The target was the lipoyl-binding domain of glycine cleavage system H protein from Phenylobacterium zucineum.

Target sequence: VATIGITAHAAEQLGDVVFVEVPEVGRQVKAGDAFAVVESVKAASDVYAPVTGEVVEANEALSGAPETVNAEPEAGGWFAKVR

Starting antibody Fv, with heavy and light chains each numbered sequentially: VH: QVQLQESGPGLVKPSQTLSLTCSFSGFSLDDSSVIVGWIRQPSGKGLEWLAHIRSSDLTKYNPSLKSRLTISKDTSKNQVSLKITSVTAADTAVYFCARNVGGYRGADSWGQGTLVTVSS VL: DIQMTQSTSSLSASVGDRVTITCRASQSINNFLNWYQQKPGKAVKLLIYWASNLESGVPSRFSGSGSGTDYTLTISSLQQEDFATYFCQQSFKAPFTFGQGTKLEIK

Here is the predicted structure of the unmutated complex.
């Protein structure tokens, strides 16, 4: 099971994150597919799946705390888990 | 000037597939922040969000209808389509398409709506 | 699903009145709350997004406020053209649900 997020550098380049759209649990993704979106007031960026598989968990907490992507991009700021 | 226009069959028989097209101008579905979605309103009732799609083909569906809904886009034609399978009288409504620029914002441009009636 | 409740389905008011319309979410929605105006035969119009941000081109007599589960739309001095149905929508988590609407009628 792979835990997927964006790097600290990518989070910094976006600026303050205000909205995250995470994938639905059960979605089948192929490596290279866009499967999430991160938005700041200045830009939106697609998040691409690094692996092929099924989304088994999505971080719904980011809806309430999108700034976690900036603060903890490699910890609490994860987007989805793919088998 | 941003404009969206829905087109649909007007009348559909029960159990058939309802196909709708949203044709838009004044913007392109080519930026990660742009979202086009479908909302419906049965006569005298409230609004129900159905589905949306982004330029990357990232889609979301209302889970109460998910198995019956398919949203797709044709970027070269500036069109977004919605299909609803196995329709019943409960699917009779005015269908709107609408654009968001950013999911954190509301739908800032709506079509005028197209009435679809499901009747024998 | 997050349910959005507008406790008042119909409200009568006069031109010049200050009007408030309320919207309550079944859980906290972190200010992801939009307000729309619908008139018969017209396209739906966005008024307020992100709880309190006025959409471009919307008159300043409209304002939004609230947090958590409780949100309000205020019209500070009602005009003739403001008689319409108003509904809220949460944009926090799909499905992005709407309130049932509040119809603002002339008294």
């Amino acid at each position: 099971v792979a835990t997927i997020g964006i790097t600290a550098h990518a989070a910094e380049q976006l600026g303050d994150v205000v909205f995250v759209e995470v994938p639905e649990v059960g979605r089948q993704v192929k490596a290279g597919d866009a499967f999430a979106v991160v938005e700041s007031v200045k830009a939106a960026s697609d998040v691409y799946a690094p692996v092929t598989g099924e989304v088994v968990e999505a971080n719904e907490a980011l809806s309430g705390a999108p700034e976690t992507v900036n603060a903890e991009p490699e910890a609490g700021g994860w987007f989805a888990k793919v088998r | 000037q941003v404009q969206l226009q829905e087109s649909g069959p007007g009348l559909v028989k029960p159990s058939q597939t309802l196909s709708l097209t949203c044709s838009f101008s004044g913007f392109s579905l080519d930026d990660s922040s742009v979202i086009v979605g479908w909302i419906r309103q049965p006569s005298g009732k409230g609004l129900e969000w159905l589905a949306h799609i982004r330029s990357s083909d990232l889609t979301k569906y209302n889970p109460s209808l998910k198995s019956r809904l398919t949203i797709s886009k044709d970027t070269s034609k500036n069109q977004v389509s919605l299909k609803i399978t196995s329709v019943t009288a409960a699917d009779t409504a005015v269908y709107f398409c609408a654009r968001n620029v950013g999911g954190y914002r509301g739908a800032d441009s709506w079509g005028q709506g197209t009435l679809v009636t499901v009747s024998s | 699903d997050i349910q959005m409740t507008q406790s008042t389905s119909s409200l009568s008011a006069s031109v010049g009145d200050r009007v408030t319309i309320t919207c309550r979410a079944s859980q906290s929605i972190n200010n992801f709350l939009n307000w729309y105006q619908q008139k018969p035969g017209k396209a739906v119009k966005l008024l307020i997004y992100w709880a309190s941000n006025l959409e471009s081109g919307v008159p300043s007599r409209f304002s939004g406020s609230g947090s958590g589960t409780d949100y309000t739309l205020t019209i500070s001095s009602l005009q003739q053209e403001d008689f319409a149905t108003y509904f809220c929508q949460q944009s926090f988590k799909a499905p992005f649900t709407f309130g049932q609407g509040t119809k603002l009628e002339i008294k």

All structures and binding outcomes here were predicted from modeled interfaces, not measured.

Trial 1 tested heavy Y104L/light F92T on the starting design, the first reference. The tyrosine lay against target V18, F19 and V41, and the phenylalanine against target S63 and G64. In this binder, the pair was predicted to reduce binding sharply. Both replacements only grazed the target, and light F32 and W50 lost their packing on target F19 and V18. The smaller side chains probably could not cover the same surface.

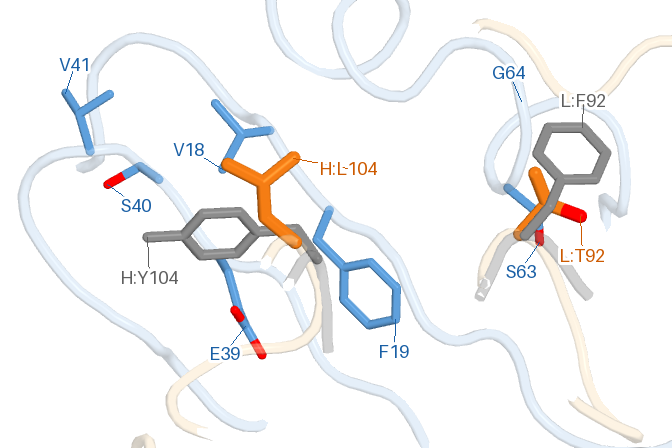
Heavy Y104L/light F92T, with old side chains gray, new ones orange, and target residues including V18, F19, V41, S63 and G64 blue. In every panel, a dashed line is a polar contact in that particular model; the discussion ignores those that don't recur across predictions.

Trial 2 tested heavy S56E/light F32D. The serine skimmed target A34 and D46, while the phenylalanine rested on target F19. The variant showed greatly reduced predicted binding. No reliable pose emerged, so contacts could not explain the loss, though carboxylates seemed poor partners for an aspartate and an aromatic ring.

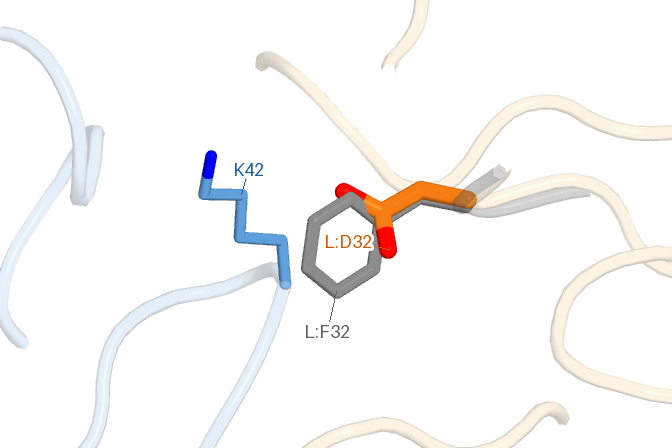
Light F32D near target K42, with the old binder laid onto the new pose.

Trial 3 tested heavy G102D/light S91G, at residues that lightly touched target E39 and F19, respectively. In predicted binding, the pair made the binder inferior to the reference. Heavy D102 sat close to target E39, and heavy Y104 lost its packing on target V41. Repulsion between the two acids was a likely contributor.

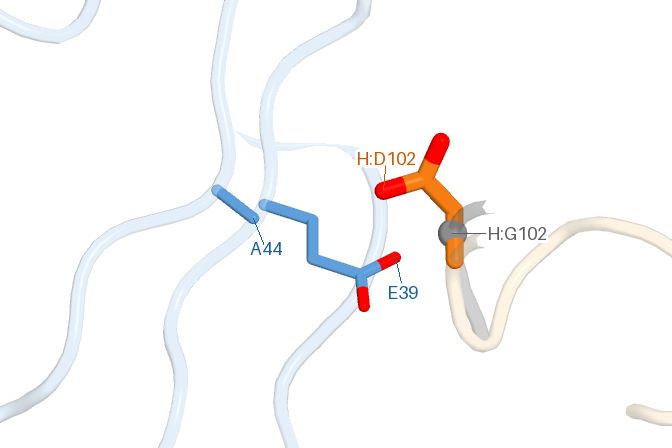
Heavy G102D with target E39 and A44.

Trial 4 tested heavy S33M/H52K. The serine scarcely reached target A44, and the histidine hydrogen-bonded to target E21. The variant's modeled grip was tighter than before, and it became the reference. Heavy M33 lay along the target loop at K42, A43 and A44, heavy K52 formed a salt bridge with target E21, and heavy S56 gained a hydrogen bond to target D46. Longer reach and complementary charge may both have helped.

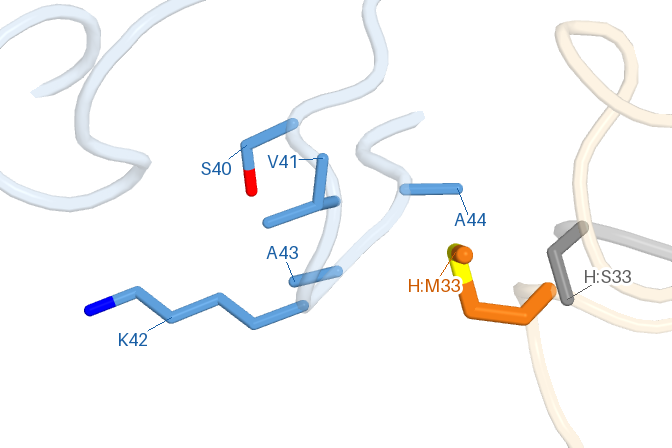
Heavy S33M beside the target loop from S40 to A44.

Trial 5 tested light F32Y/S91G. The phenylalanine rested on target F19, which the serine only brushed. In this binder, the pair boosted predicted binding and was carried forward. Light Y32 kept the ring contact and added a hydrogen bond to the backbone of target V18, while light G91 remained marginal. The added hydroxyl seemed the likelier cause, although this trial did not isolate it.

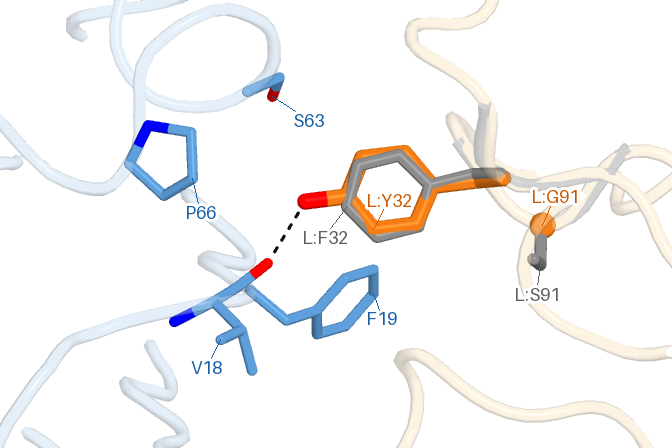
Light F32Y/S91G with target V18, F19, S63 and P66.

Trial 6 tested light Y32H, replacing the tyrosine that contacted target V18 and F19. The variant showed reduced predicted binding. Histidine still lay against target F19 but made no bond to the V18 backbone. Its shorter side chain probably could not place a donor where the tyrosine hydroxyl had reached.

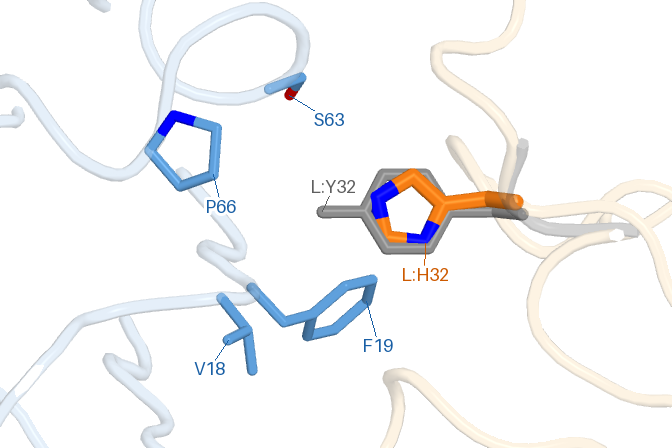
Light Y32H with target V18, F19, S63 and P66.

Trial 7 tested heavy M33E/G102H. The methionine covered target K42, A43 and A44, and the glycine grazed target E39. In computed binding, the variant ranked below the reference. Heavy H102 found target A43, but heavy E33 retained only a faint contact with target A44 and formed no salt bridge to K42. Losing the methionine's packing plausibly outweighed the histidine's new contact.

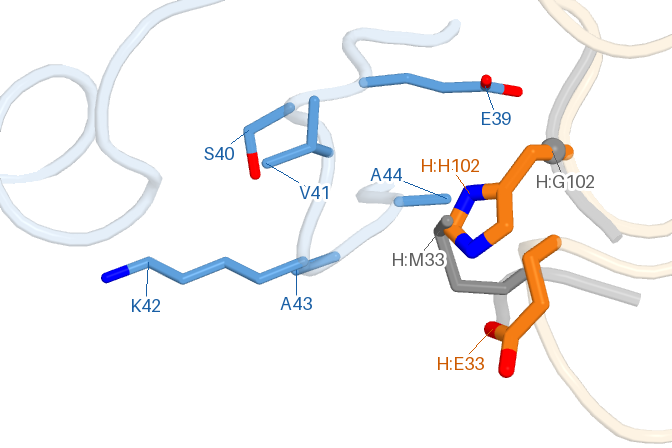
Heavy M33E/G102H with target residues E39 through A44.

Trial 8 tested heavy L58N/K60R. The leucine lay across target A34 through V37, and the lysine hydrogen-bonded to the backbone of target V22. The predicted grip tightened, making this the reference. Heavy N58 stayed against target A34 and hydrogen-bonded to D46 and the A36 backbone. Heavy R60 kept the backbone bond and formed salt bridges with target E21 and E24. Together these polar contacts apparently outweighed the arginine's closeness to target R27 and a lost bridge between heavy R54 and target E21.

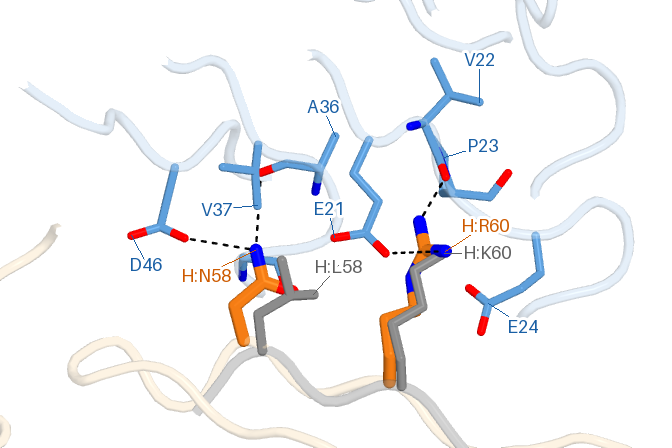
Heavy L58N/K60R with target residues including E21, V22, E24, A34, A36 and D46.

Trial 9 tested heavy M33D/N58V. The methionine lay along target K42 to A44, and the asparagine bonded to target A36 and D46. In this binder, the pair was predicted to reduce binding. Heavy D33 exchanged the loop packing for a hydrogen bond to the target A44 backbone. Heavy V58 touched target A34 and V37 but could not replace the amide's hydrogen bonds. Either loss could have mattered.

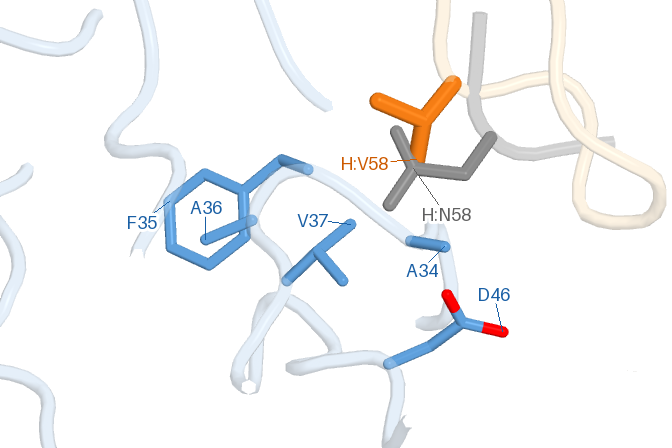
Heavy N58V with target A34 through V37 and D46.

Trial 10 tested light F96N, at a ring that only brushed target E21. The variant showed slightly improved predicted binding and became the reference. Light N96 made no consistent target contact, while heavy R60 gained a hydrogen bond to the backbone of target F35. The small benefit was probably indirect, perhaps from letting nearby side chains settle.

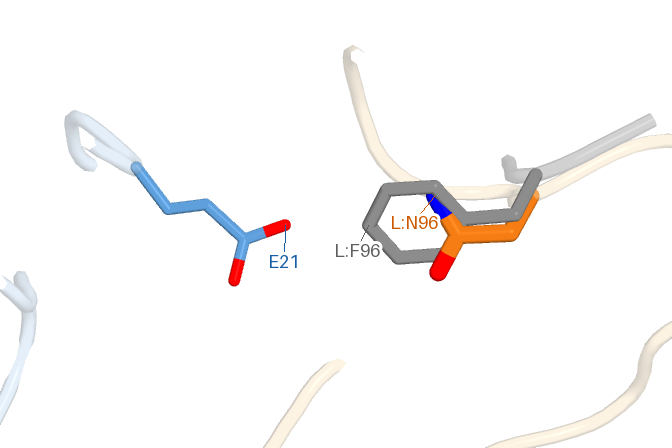
Light F96N with target E21.

Trial 11 tested heavy S32F/N58F. The serine hydrogen-bonded to the target A44 backbone, while the asparagine touched target A34 and F35 and bonded to A36 and D46. For binding the target, the pair was expected to leave the binder inferior to the reference. Heavy F32 hardly met the target. Heavy F58 spread over target E21 and F35 through V37, but heavy R60 lost its bridge to target E24. Nonpolar contact apparently did not repay the missing polar bonds.

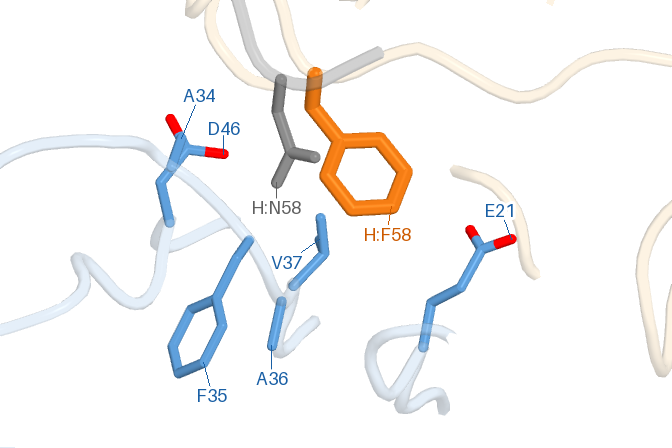
Heavy N58F with target E21, A34 through V37 and D46.

Trial 12 tested light N30T. The asparagine hydrogen-bonded to the backbone of target S63 and G64. The modeled grip was about as tight as before, and the reference stood. Threonine only skimmed that loop, but light K93 gained a salt bridge to target E60 and light W50 reached target V41. Either these contacts compensated or the original bonds contributed little.

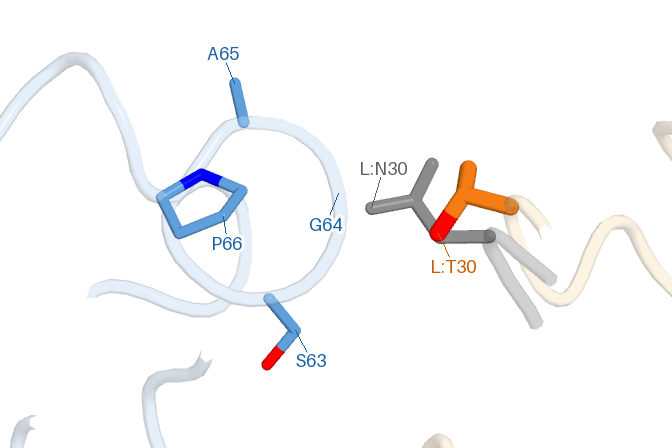
Light N30T beside target S63 through P66.

Trial 13 tested heavy M33Q/Y104I. The methionine covered target K42 to A44, and the tyrosine covered target V18, F19 and V41. In this binder, the pair lowered predicted binding. Heavy Q33 touched target A43 and bonded to the V41 backbone. Heavy I104 kept target V18 and F19 but lost V41 and its own backbone bond to E39. As with leucine earlier, an aliphatic side chain seemed an incomplete substitute for the ring.

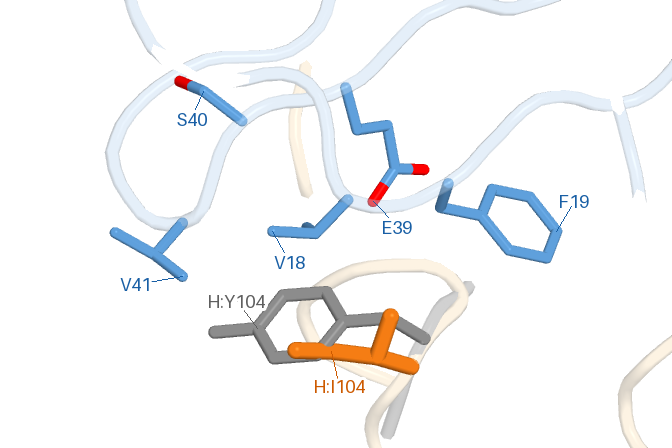
Heavy Y104I with target V18, F19 and E39 through V41.

Trial 14 tested light Y32F/A94Y. The tyrosine rested on target F19 and bonded to the V18 backbone, and the alanine grazed target E21. The variant showed reduced binding in the model. Light F32 kept only the ring contact. Light Y94 hydrogen-bonded to target E21, but heavy N58 lost its contacts with target A34 through A36. The missing hydroxyl fitted the earlier histidine result, though the disturbance at heavy N58 may also have counted.

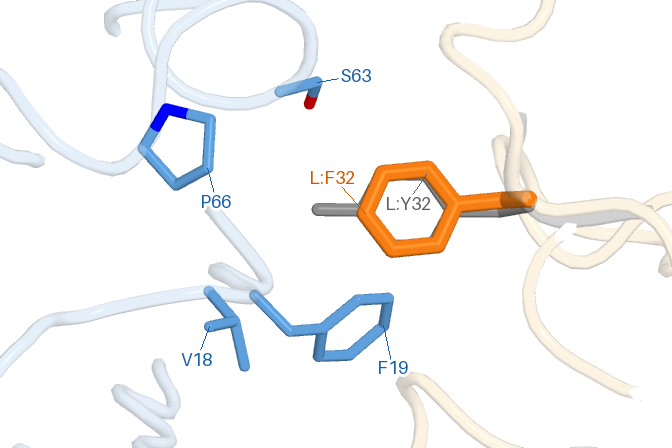
Light Y32F with target V18, F19, S63 and P66.

Trial 15 tested heavy S32V/G102N. The serine bonded to the target A44 backbone, and the glycine lightly touched target E39. In predicted binding, the pair made the binder far inferior to the reference. The complex could not be modeled with confidence, leaving no contacts to interpret. One or both positions may have needed a small residue.

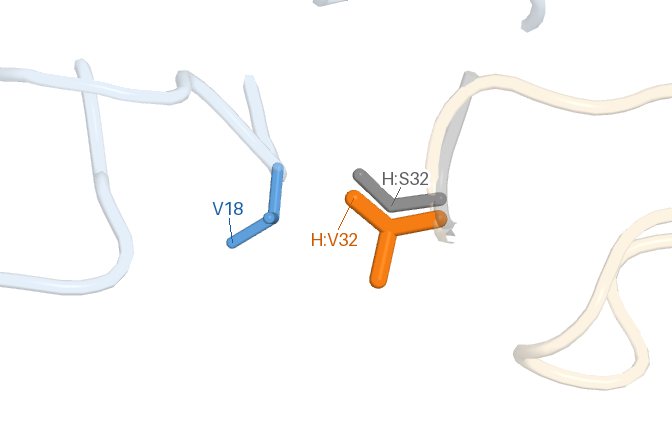
Heavy S32V near target V18, with the old binder laid onto the new pose.

Trial 16 tested heavy R60K. The arginine lay against target E21, bridged to E24 and bonded to the V22 and F35 backbones. The predicted grip was essentially no tighter or looser, so arginine stayed. Lysine kept only the target E21 and V22 contacts, and heavy N58 lost its hydrogen bonds. Relief from repulsion by target R27, or gains such as a bridge from light K93 to target E60, may have balanced this.

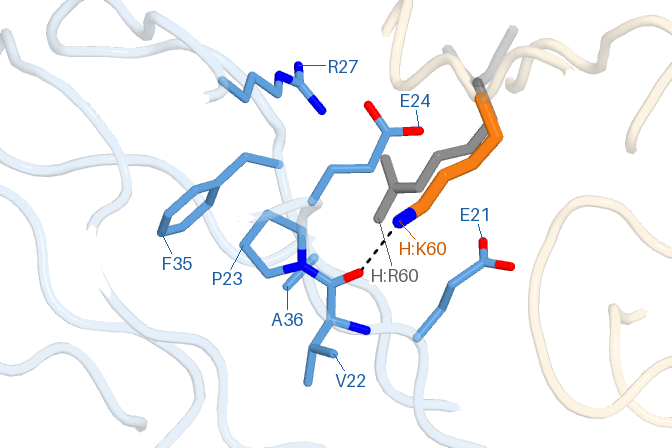
Heavy R60K with target residues including E21, V22, E24, R27 and F35.

Trial 17 tested heavy R54K/G103D. The arginine rested on target V37 and bridged to E39, which also bonded to the glycine's backbone. In this binder, the pair was predicted to reduce binding severely. Heavy K54 preserved the arginine's contacts. Heavy D103 kept the backbone bond and touched target F19, but brought its carboxylate near target E21 and E39. Charge repulsion was the likeliest explanation, though the mutations were not separated.

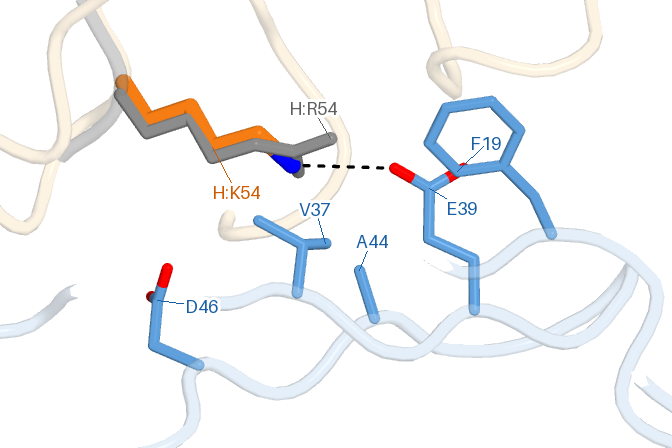
Heavy R54K with target F19, V37, E39, A44 and D46.

Trial 18 tested heavy S32Y/light N30L. Both old residues hydrogen-bonded to target backbone, the serine at A44 and the asparagine at S63 and G64. The variant showed much weaker predicted binding. The replacements rested on target A44 and G64 without those bonds, heavy M33 lost target K42, and heavy R60 lost target E24. Since light N30 had proved replaceable by threonine, bulk at heavy position 32 was the stronger suspect.

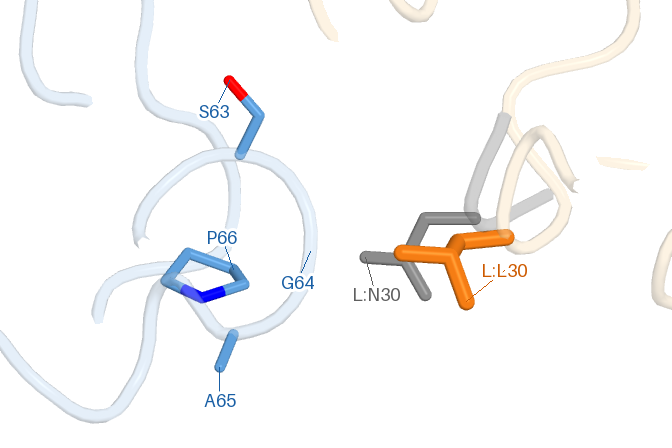
Light N30L beside target S63 through P66.

Trial 19 tested heavy M33K/light N30H. The methionine covered target K42 to A44, and the asparagine bonded to target S63 and G64. In computed binding, the variant was on par with the reference, which was retained. Heavy K33 still lay against target A43 and A44, light H30 touched target G64, and light K93 bridged to target E60. Lysine's long hydrocarbon stem presumably stood in for much of the methionine.

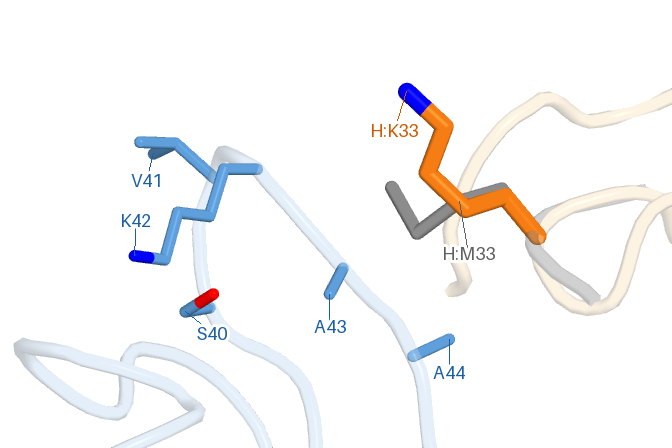
Heavy M33K beside the target loop from S40 to A44.

The best design was the reference established in trial 10, carrying heavy S33M/H52K/L58N/K60R and light F32Y/S91G/F96N. Its predicted binding was far better than that of the start, and its interface was modeled with confidence.

Final sequence: VH: QVQLQESGPGLVKPSQTLSLTCSFSGFSLDDSMVIVGWIRQPSGKGLEWLAKIRSSDNTRYNPSLKSRLTISKDTSKNQVSLKITSVTAADTAVYFCARNVGGYRGADSWGQGTLVTVSS VL: DIQMTQSTSSLSASVGDRVTITCRASQSINNYLNWYQQKPGKAVKLLIYWASNLESGVPSRFSGSGSGTDYTLTISSLQQEDFATYFCQQGFKAPNTFGQGTKLEIK

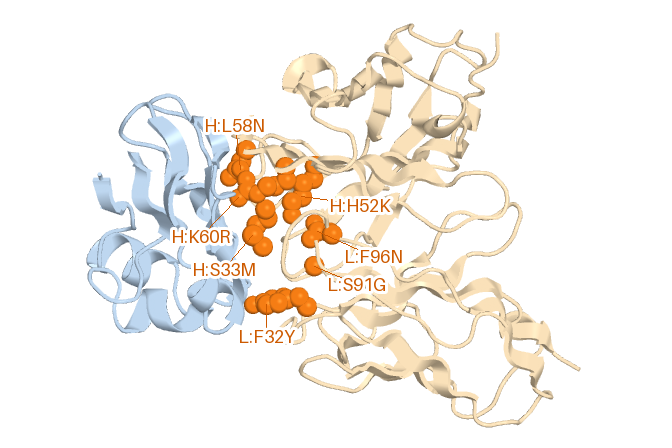
The whole final complex, with the target pale blue, the binder pale orange and side chains that differ from the start as orange spheres.

Overall, the predictions favored positive charge facing the target's acids: heavy K52 at target E21, heavy R54 at target E39, and arginine or lysine at heavy 60. They favored aromatic cover over target V18, F19 and V41, supplied by heavy Y104, light W50 and light Y32. The case for tyrosine was clearest at light 32, where it also reached the target backbone.

Around that core, the favored designs had a long side chain, methionine or possibly lysine, at heavy 33 along target A43 and A44. Small polar residues at heavy 32, 56 and 58 hydrogen-bonded to target D46 and the backbones of A44 and A36. Light F92 covered target S63 and G64, while light 30 tolerated threonine or histidine and light 96 needed no ring.

The predictions argued against acids at heavy 33, 102 and 103, larger residues in place of heavy S32 or G102, and aliphatic replacements for heavy Y104. These warnings all came from paired mutations, so they described recurring patterns more securely than the cost of any single change.